# Substitutions in a minibinder against a DUF2316 family protein

The target is a bacterial DUF2316 family protein, or possibly one domain of it.

Target sequence: MSLNKEQRRITAEELQAHFEASTLSVQMIAEKLNVTTEDVEKVLAMTAPLGIFSHQLQRFIHLVWDVRDVINDNIKGNGQTPEPYTYLKGEKEDYWFLR

Starting minibinder sequence: SEFEEAFRDLAETEEAARDSPEGRREVRAMRRTLERLHRASRAAGEMISEENALELFFLMIRTMRLKIALRRAAAQ

All structures and binding outcomes here are computed predictions, not measurements.

## Design 1

Problem: How does the starting binder fare with Glu46Ile in a loop and Glu50His in helix 3?

Solution: It scores far below the start, which remains the best design so far. Binder Glu50 originally rests on target Ala48 and hydrogen-bonds to its backbone, while binder Glu46 only grazes target Ile52 and Phe53. The new binder cannot be placed reliably, and either substitution could be responsible.

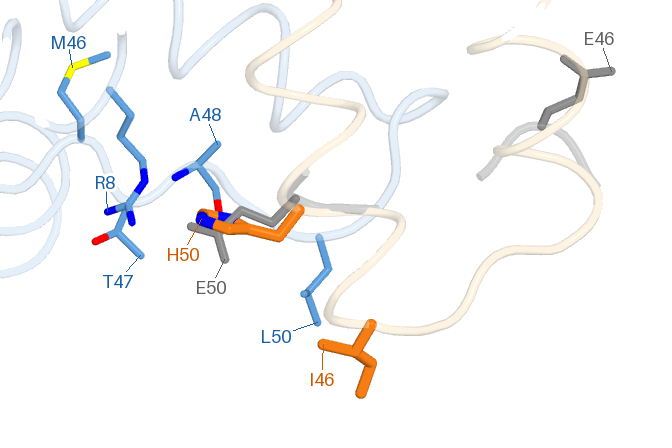
Glu50His and Glu46Ile near target Arg8, Ala48 and Leu50, with old side chains gray, new ones orange and target residues blue. These views use one predicted model apiece and draw its polar contacts as dashes; the discussion ignores those that don't recur across predictions.

## Design 2

Problem: What follows from Glu55Ala and Phe58Tyr, both in helix 3?

Solution: The modelled interaction is about as strong as before, and neither is kept. Binder Tyr58 preserves the ring's packing against target Gln7, Arg8 and Tyr87, adding hydrogen bonds to Thr11 and the Gln7 backbone. However, binder Ala55 hardly reaches target Asn4, which the glutamate touched, and binder Glu51 loses its backbone hydrogen bond there. Gains and losses may cancel.

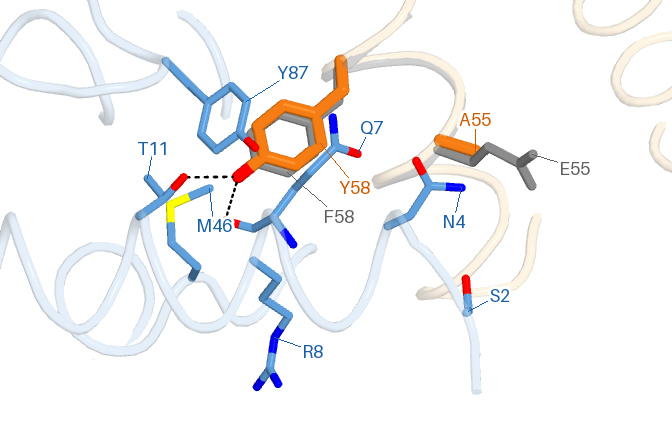
Phe58Tyr and Glu55Ala with target Asn4, Gln7, Arg8, Thr11 and Tyr87.

## Design 3

Problem: Does the loop substitution Ser49Trp score above or below the start?

Solution: Far below, so serine stays. Binder Ser49 only brushes target Leu50, and with tryptophan no dependable complex is predicted. The loop may lack room for a large ring, or may need serine to stabilize the beginning of helix 3.

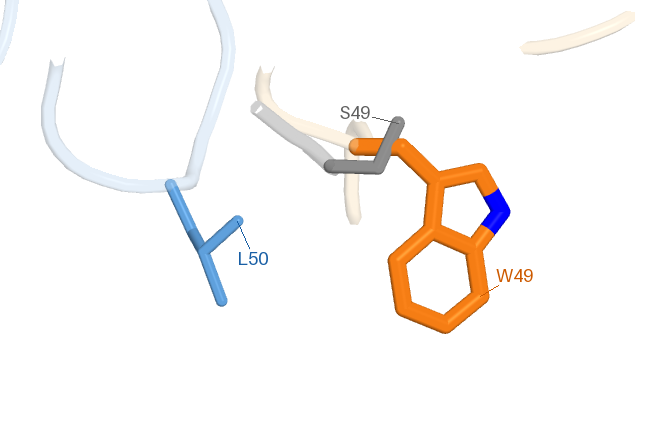
Ser49Trp beside target Leu50.

## Design 4

Problem: What happens with Asp9Ile in helix 1 and Leu54Ser in helix 3?

Solution: The modelled interaction gets much weaker, and both are dropped. Binder Asp9 had touched target Trp96, and binder Leu54 had lain against target Arg8 and Ala48; now the binder's placement is uncertain. A small polar serine plausibly cannot replace leucine's nonpolar surface, though Asp9Ile may also contribute.

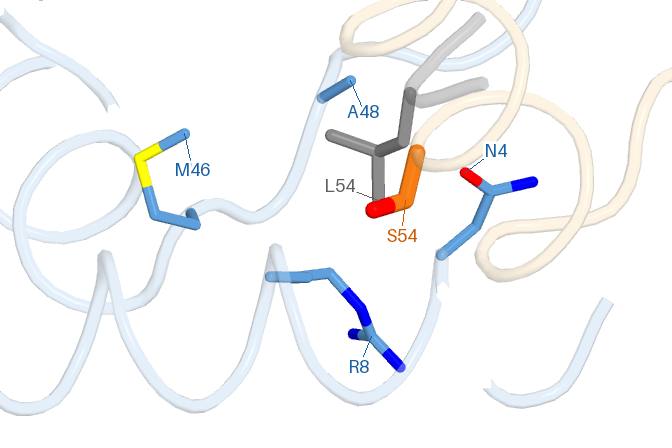
Leu54Ser among target Asn4, Arg8, Met46 and Ala48.

## Design 5

Problem: Helix 3 receives Glu50Asp and Glu55Leu. How does the design compare?

Solution: It scores far below the start and is set aside. Binder Glu50 had hydrogen-bonded to the backbone of target Ala48, and binder Glu55 had touched target Asn4. The shorter aspartate might miss that bond, but there is no trustworthy structure to check, and this pair cannot separate the two effects.

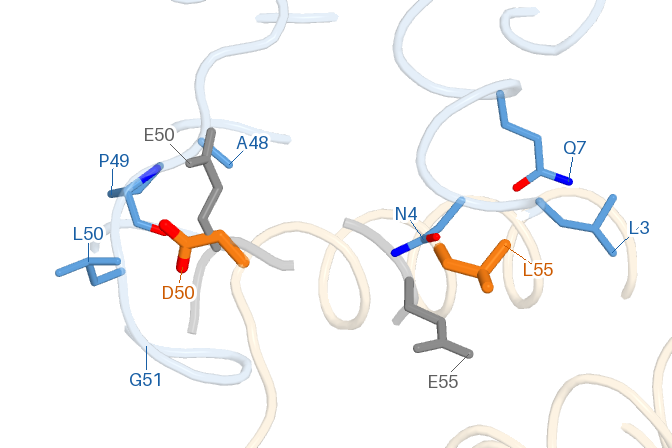
Glu50Asp and Glu55Leu with target Asn4, Gln7 and Ala48.

## Design 6

Problem: What is the effect of Glu5Val in helix 1 with Glu51Ser in helix 3?

Solution: The design scores about level with the start, which is retained. Binder position 5 trades contact with target Trp96 for Phe97. Binder Ser51 keeps the backbone hydrogen bond to target Asn4 and adds another, while binder Met60 leaves target Trp96. Contacts shift without an evident net benefit.

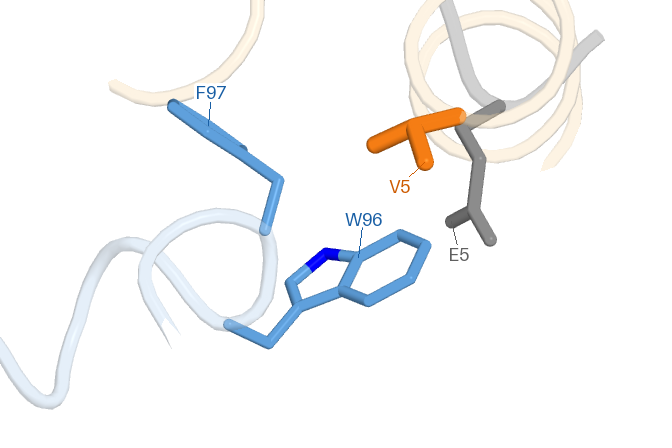
Glu5Val beside target Trp96 and Phe97.

## Design 7

Problem: How do Glu51Ala and Leu54Tyr, in helix 3, affect the modelled interaction?

Solution: It is essentially unchanged, and neither is carried forward. Binder Ala51 still hydrogen-bonds to target Asn4 through its backbone, which needs no particular side chain. Binder Tyr54 retains leucine's contacts, reaches target Met46 and hydrogen-bonds to the backbone of Met46, Thr47 and Ala48. Binder Glu2 and Ile48 meanwhile lose target Phe53, perhaps offsetting those gains.

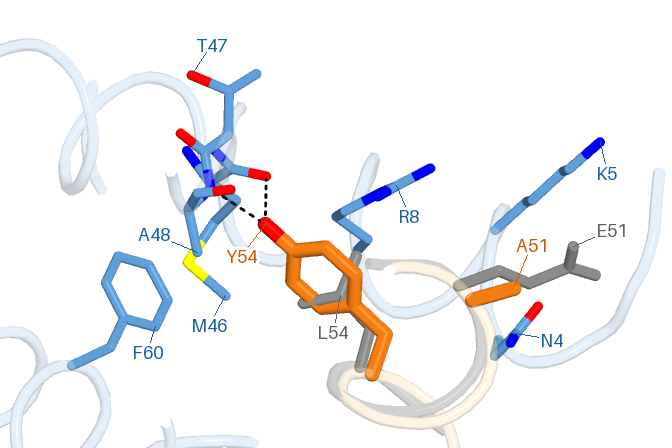
Leu54Tyr and Glu51Ala with target Asn4, Arg8, Met46, Thr47 and Ala48.

## Design 8

Problem: Where does a design with Phe3Ile in helix 1 and Met47Ile in the loop score?

Solution: Roughly even with the start, which stays in place. Binder position 3 gives up its packing on target Phe53, and position 47 now only skims target Gly51 and Ile52, which methionine lay against. Those contacts appear dispensable in this setting.

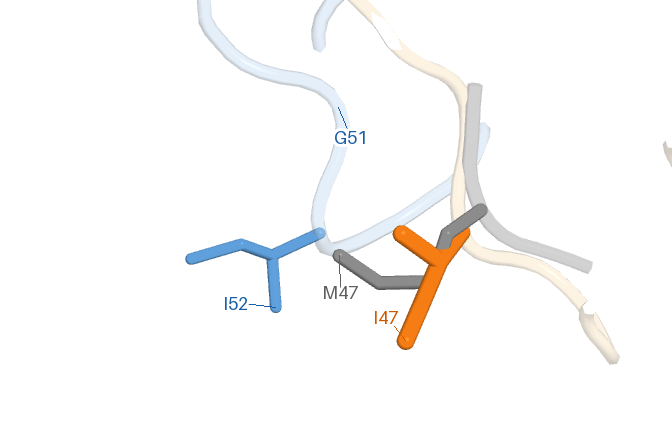
Met47Ile beside target Gly51 and Ile52.

## Design 9

Problem: What do Ala53Ser and Arg65Glu in helix 3 do?

Solution: They make little difference to the modelled interaction and are not kept. Binder Ser53 touches target Leu57 as alanine did. Reversing the charge at binder position 65 exchanges packing on target Tyr95 for a salt bridge with Lys89, suggesting that either arrangement serves.

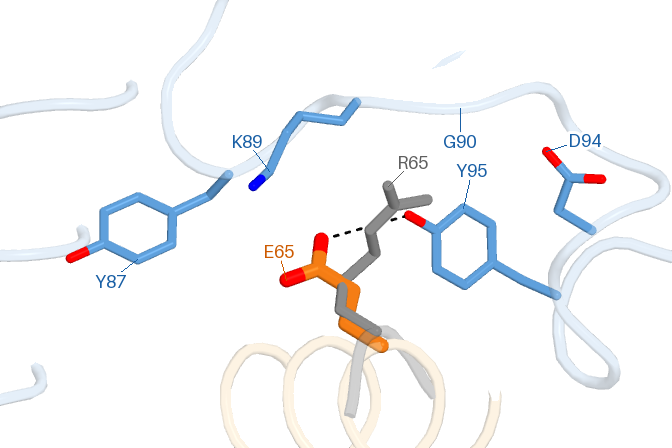
Arg65Glu with target Lys89, Asp94 and Tyr95.

## Design 10

Problem: How does Glu55Leu in helix 3 fare alone?

Solution: The modelled interaction gets far weaker, so glutamate stays. Binder Glu55 had rested against target Asn4, and the leucine variant has no well-defined bound position. This substitution could by itself account for Design 5. Since alanine is tolerated in Design 2, the trouble may be greasy bulk beside a polar residue more than lost charge.

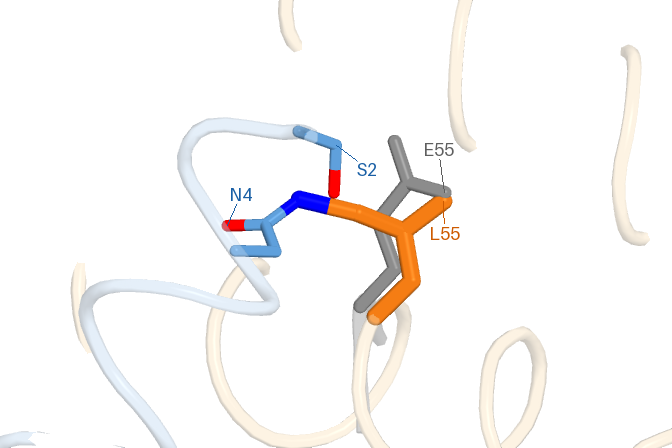
Glu55Leu near target Ser2 and Asn4.

## Design 11

Problem: What results from Leu54Gly in helix 3?

Solution: The design scores below the start and is discarded. Glycine removes the side chain that met target Arg8 and Ala48, and no reliable arrangement emerges. Lost packing would also fit the serine result in Design 4, and glycine may additionally loosen the helix.

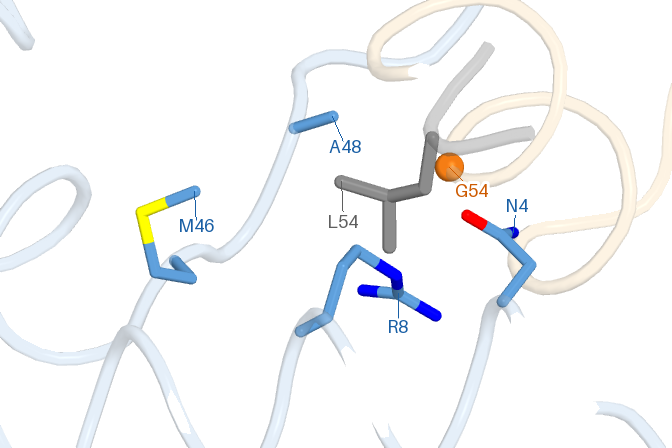
Leu54Gly among target Asn4, Arg8, Met46 and Ala48.

## Design 12

Problem: How does Phe57Met in helix 3 compare with the start?

Solution: It scores above it and becomes the best design so far. Binder Met57 keeps the ring's contacts with target Met46 and Ile61 but loses Leu88. In the loop, binder Ile48 leaves target Phe53 and forms a backbone-to-backbone hydrogen bond with Ile52, while binder Met47 picks up target Phe53. Flexible methionine may fit this nonpolar patch more easily, letting the loop settle.

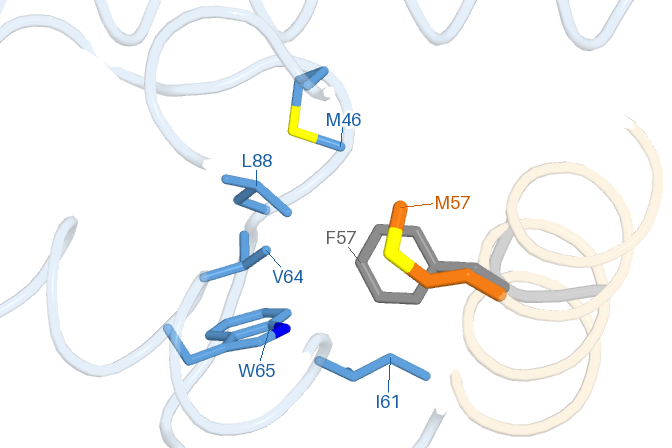
Phe57Met with target Met46, Ile61 and Leu88.

## Design 13

Problem: With binder Met57 retained, what comes of Glu2Leu in helix 1 and Leu54Phe in helix 3?

Solution: The modelled interaction gets much stronger, and both are carried forward. Binder Glu2 had touched target Ser54 and Gln58; leucine also reaches the target's hydrophobic Leu57 and Trp96. Binder Leu54 had packed only against target Arg8 in Design 12, whereas phenylalanine also covers Met46, Thr47, Ala48 and Phe60. Both plausibly bury more nonpolar surface, but neither can be credited separately.

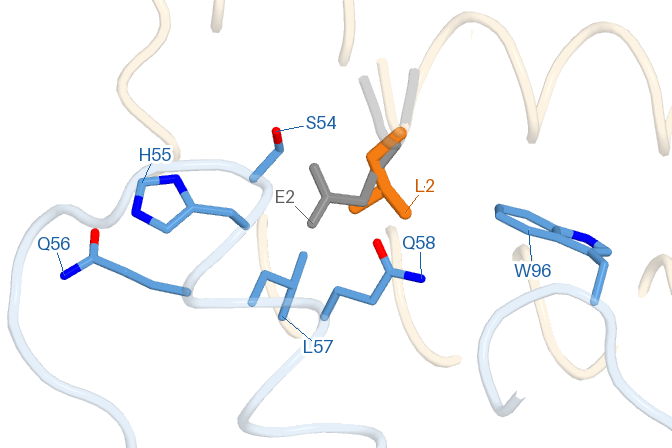
Glu2Leu with target Ser54, Leu57, Gln58 and Trp96.

## Design 14

Problem: What happens when Glu5Gly is added to helix 1 of Design 13?

Solution: The result scores above Design 13 and replaces it as the best design so far. Binder Glu5 had leaned on target Trp96, which glycine scarcely reaches. Binder Leu2 gains a backbone hydrogen bond to target Ser54, but other interactions disappear, including binder Asp9's hydrogen bond to target Trp96. The contacts do not readily explain the improvement.

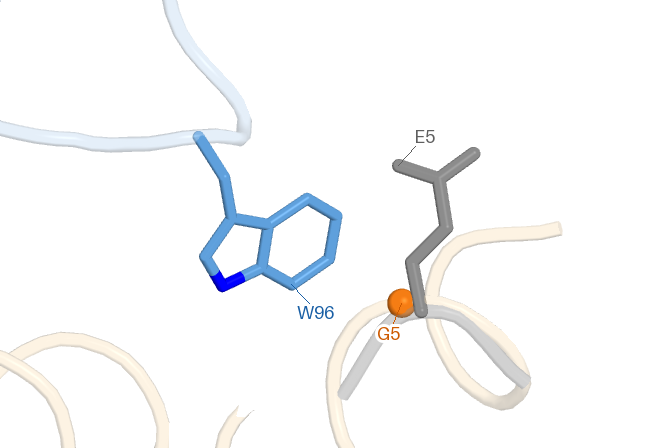
Glu5Gly beside target Trp96.

## Design 15

Problem: How does Design 14 respond to Phe58Leu in helix 3?

Solution: Its modelled interaction gets weaker, so phenylalanine stays. Binder Phe58 spans target Gln7, Arg8 and Tyr87, while leucine misses Arg8. A flat aromatic face may suit the arginine better than a branched side chain does.

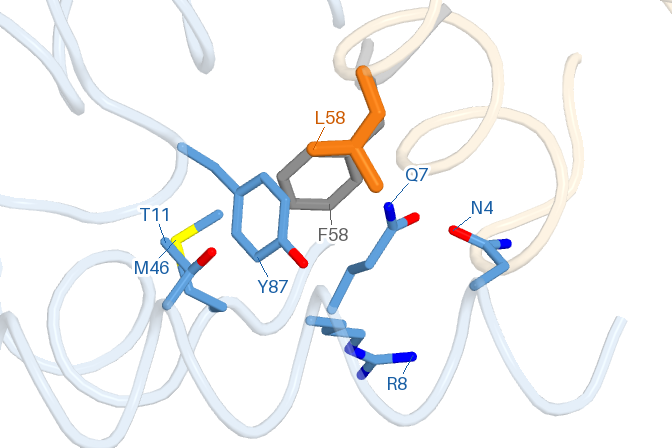
Phe58Leu with target Gln7, Arg8 and Tyr87.

## Design 16

Problem: What does Phe58Ala do at the same helix 3 position?

Solution: It scores below Design 14 and is not kept. Alanine only grazes target Asn4 and Gln7, giving up the ring's packing, and binder Arg65 loses target Tyr95. With leucine disfavored and tyrosine tolerated in Design 2, this position appears to prefer a ring.

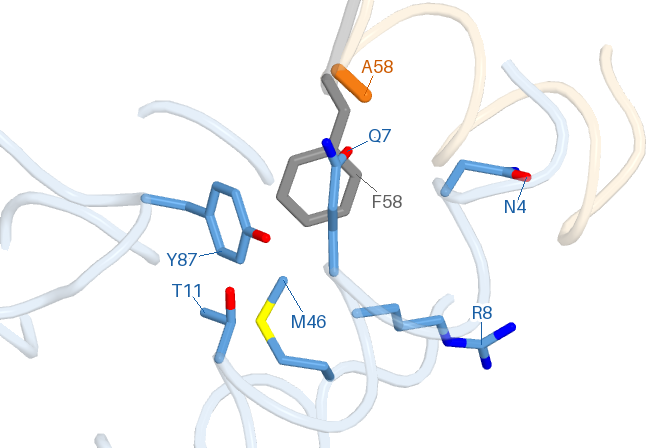
Phe58Ala with target Asn4, Gln7, Arg8 and Tyr87.

## What the target wants from a binder

The best overall is Design 14, which carries Glu2Leu, Glu5Gly, Leu54Phe and Phe57Met and scores far above the start.

Final sequence: SLFEGAFRDLAETEEAARDSPEGRREVRAMRRTLERLHRASRAAGEMISEENAFELMFLMIRTMRLKIALRRAAAQ

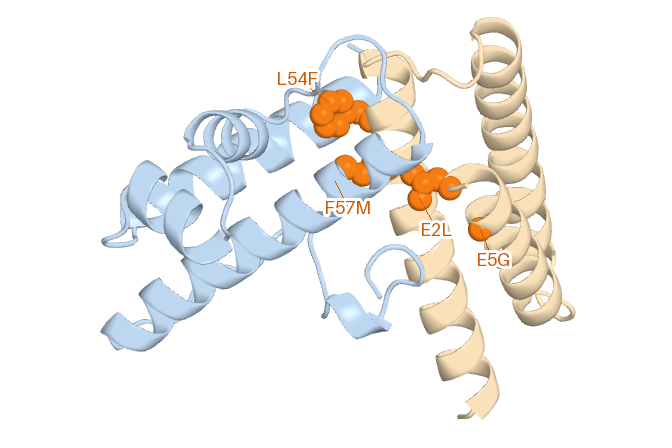
The whole final complex, with the target pale blue, the binder pale orange and side chains that differ from the start as orange spheres.

The predictions favor an interface built mainly on binder helix 3. Position 54 suits a large nonpolar side chain, with phenylalanine reaching target Arg8, Met46 and Phe60. Position 57 prefers methionine to phenylalanine against target Met46 and Ile61, and position 58 favors an aromatic ring across target Gln7, Arg8 and Tyr87. Binder Glu50 adds a salt bridge to target Arg8 and a hydrogen bond to the Ala48 backbone. Binder Met60 and Met64, never varied, cover target Tyr95, Trp96 and Phe97 between them.

In helix 1, the predictions favor binder Gly5 and, at least alongside Phe54, a leucine at position 2 against target Leu57 and Trp96. The loop contributes a backbone hydrogen bond from binder Ile48 to target Ile52.

The predictions disfavor tryptophan at binder position 49, leucine at 55, very small residues at 54 and removal of the ring at 58. The paired substitutions that replace binder Glu50 also score poorly, although its role is never isolated. Extra hydrogen bonds or salt bridges do not guarantee a stronger modelled interaction, especially when other contacts are lost along the way.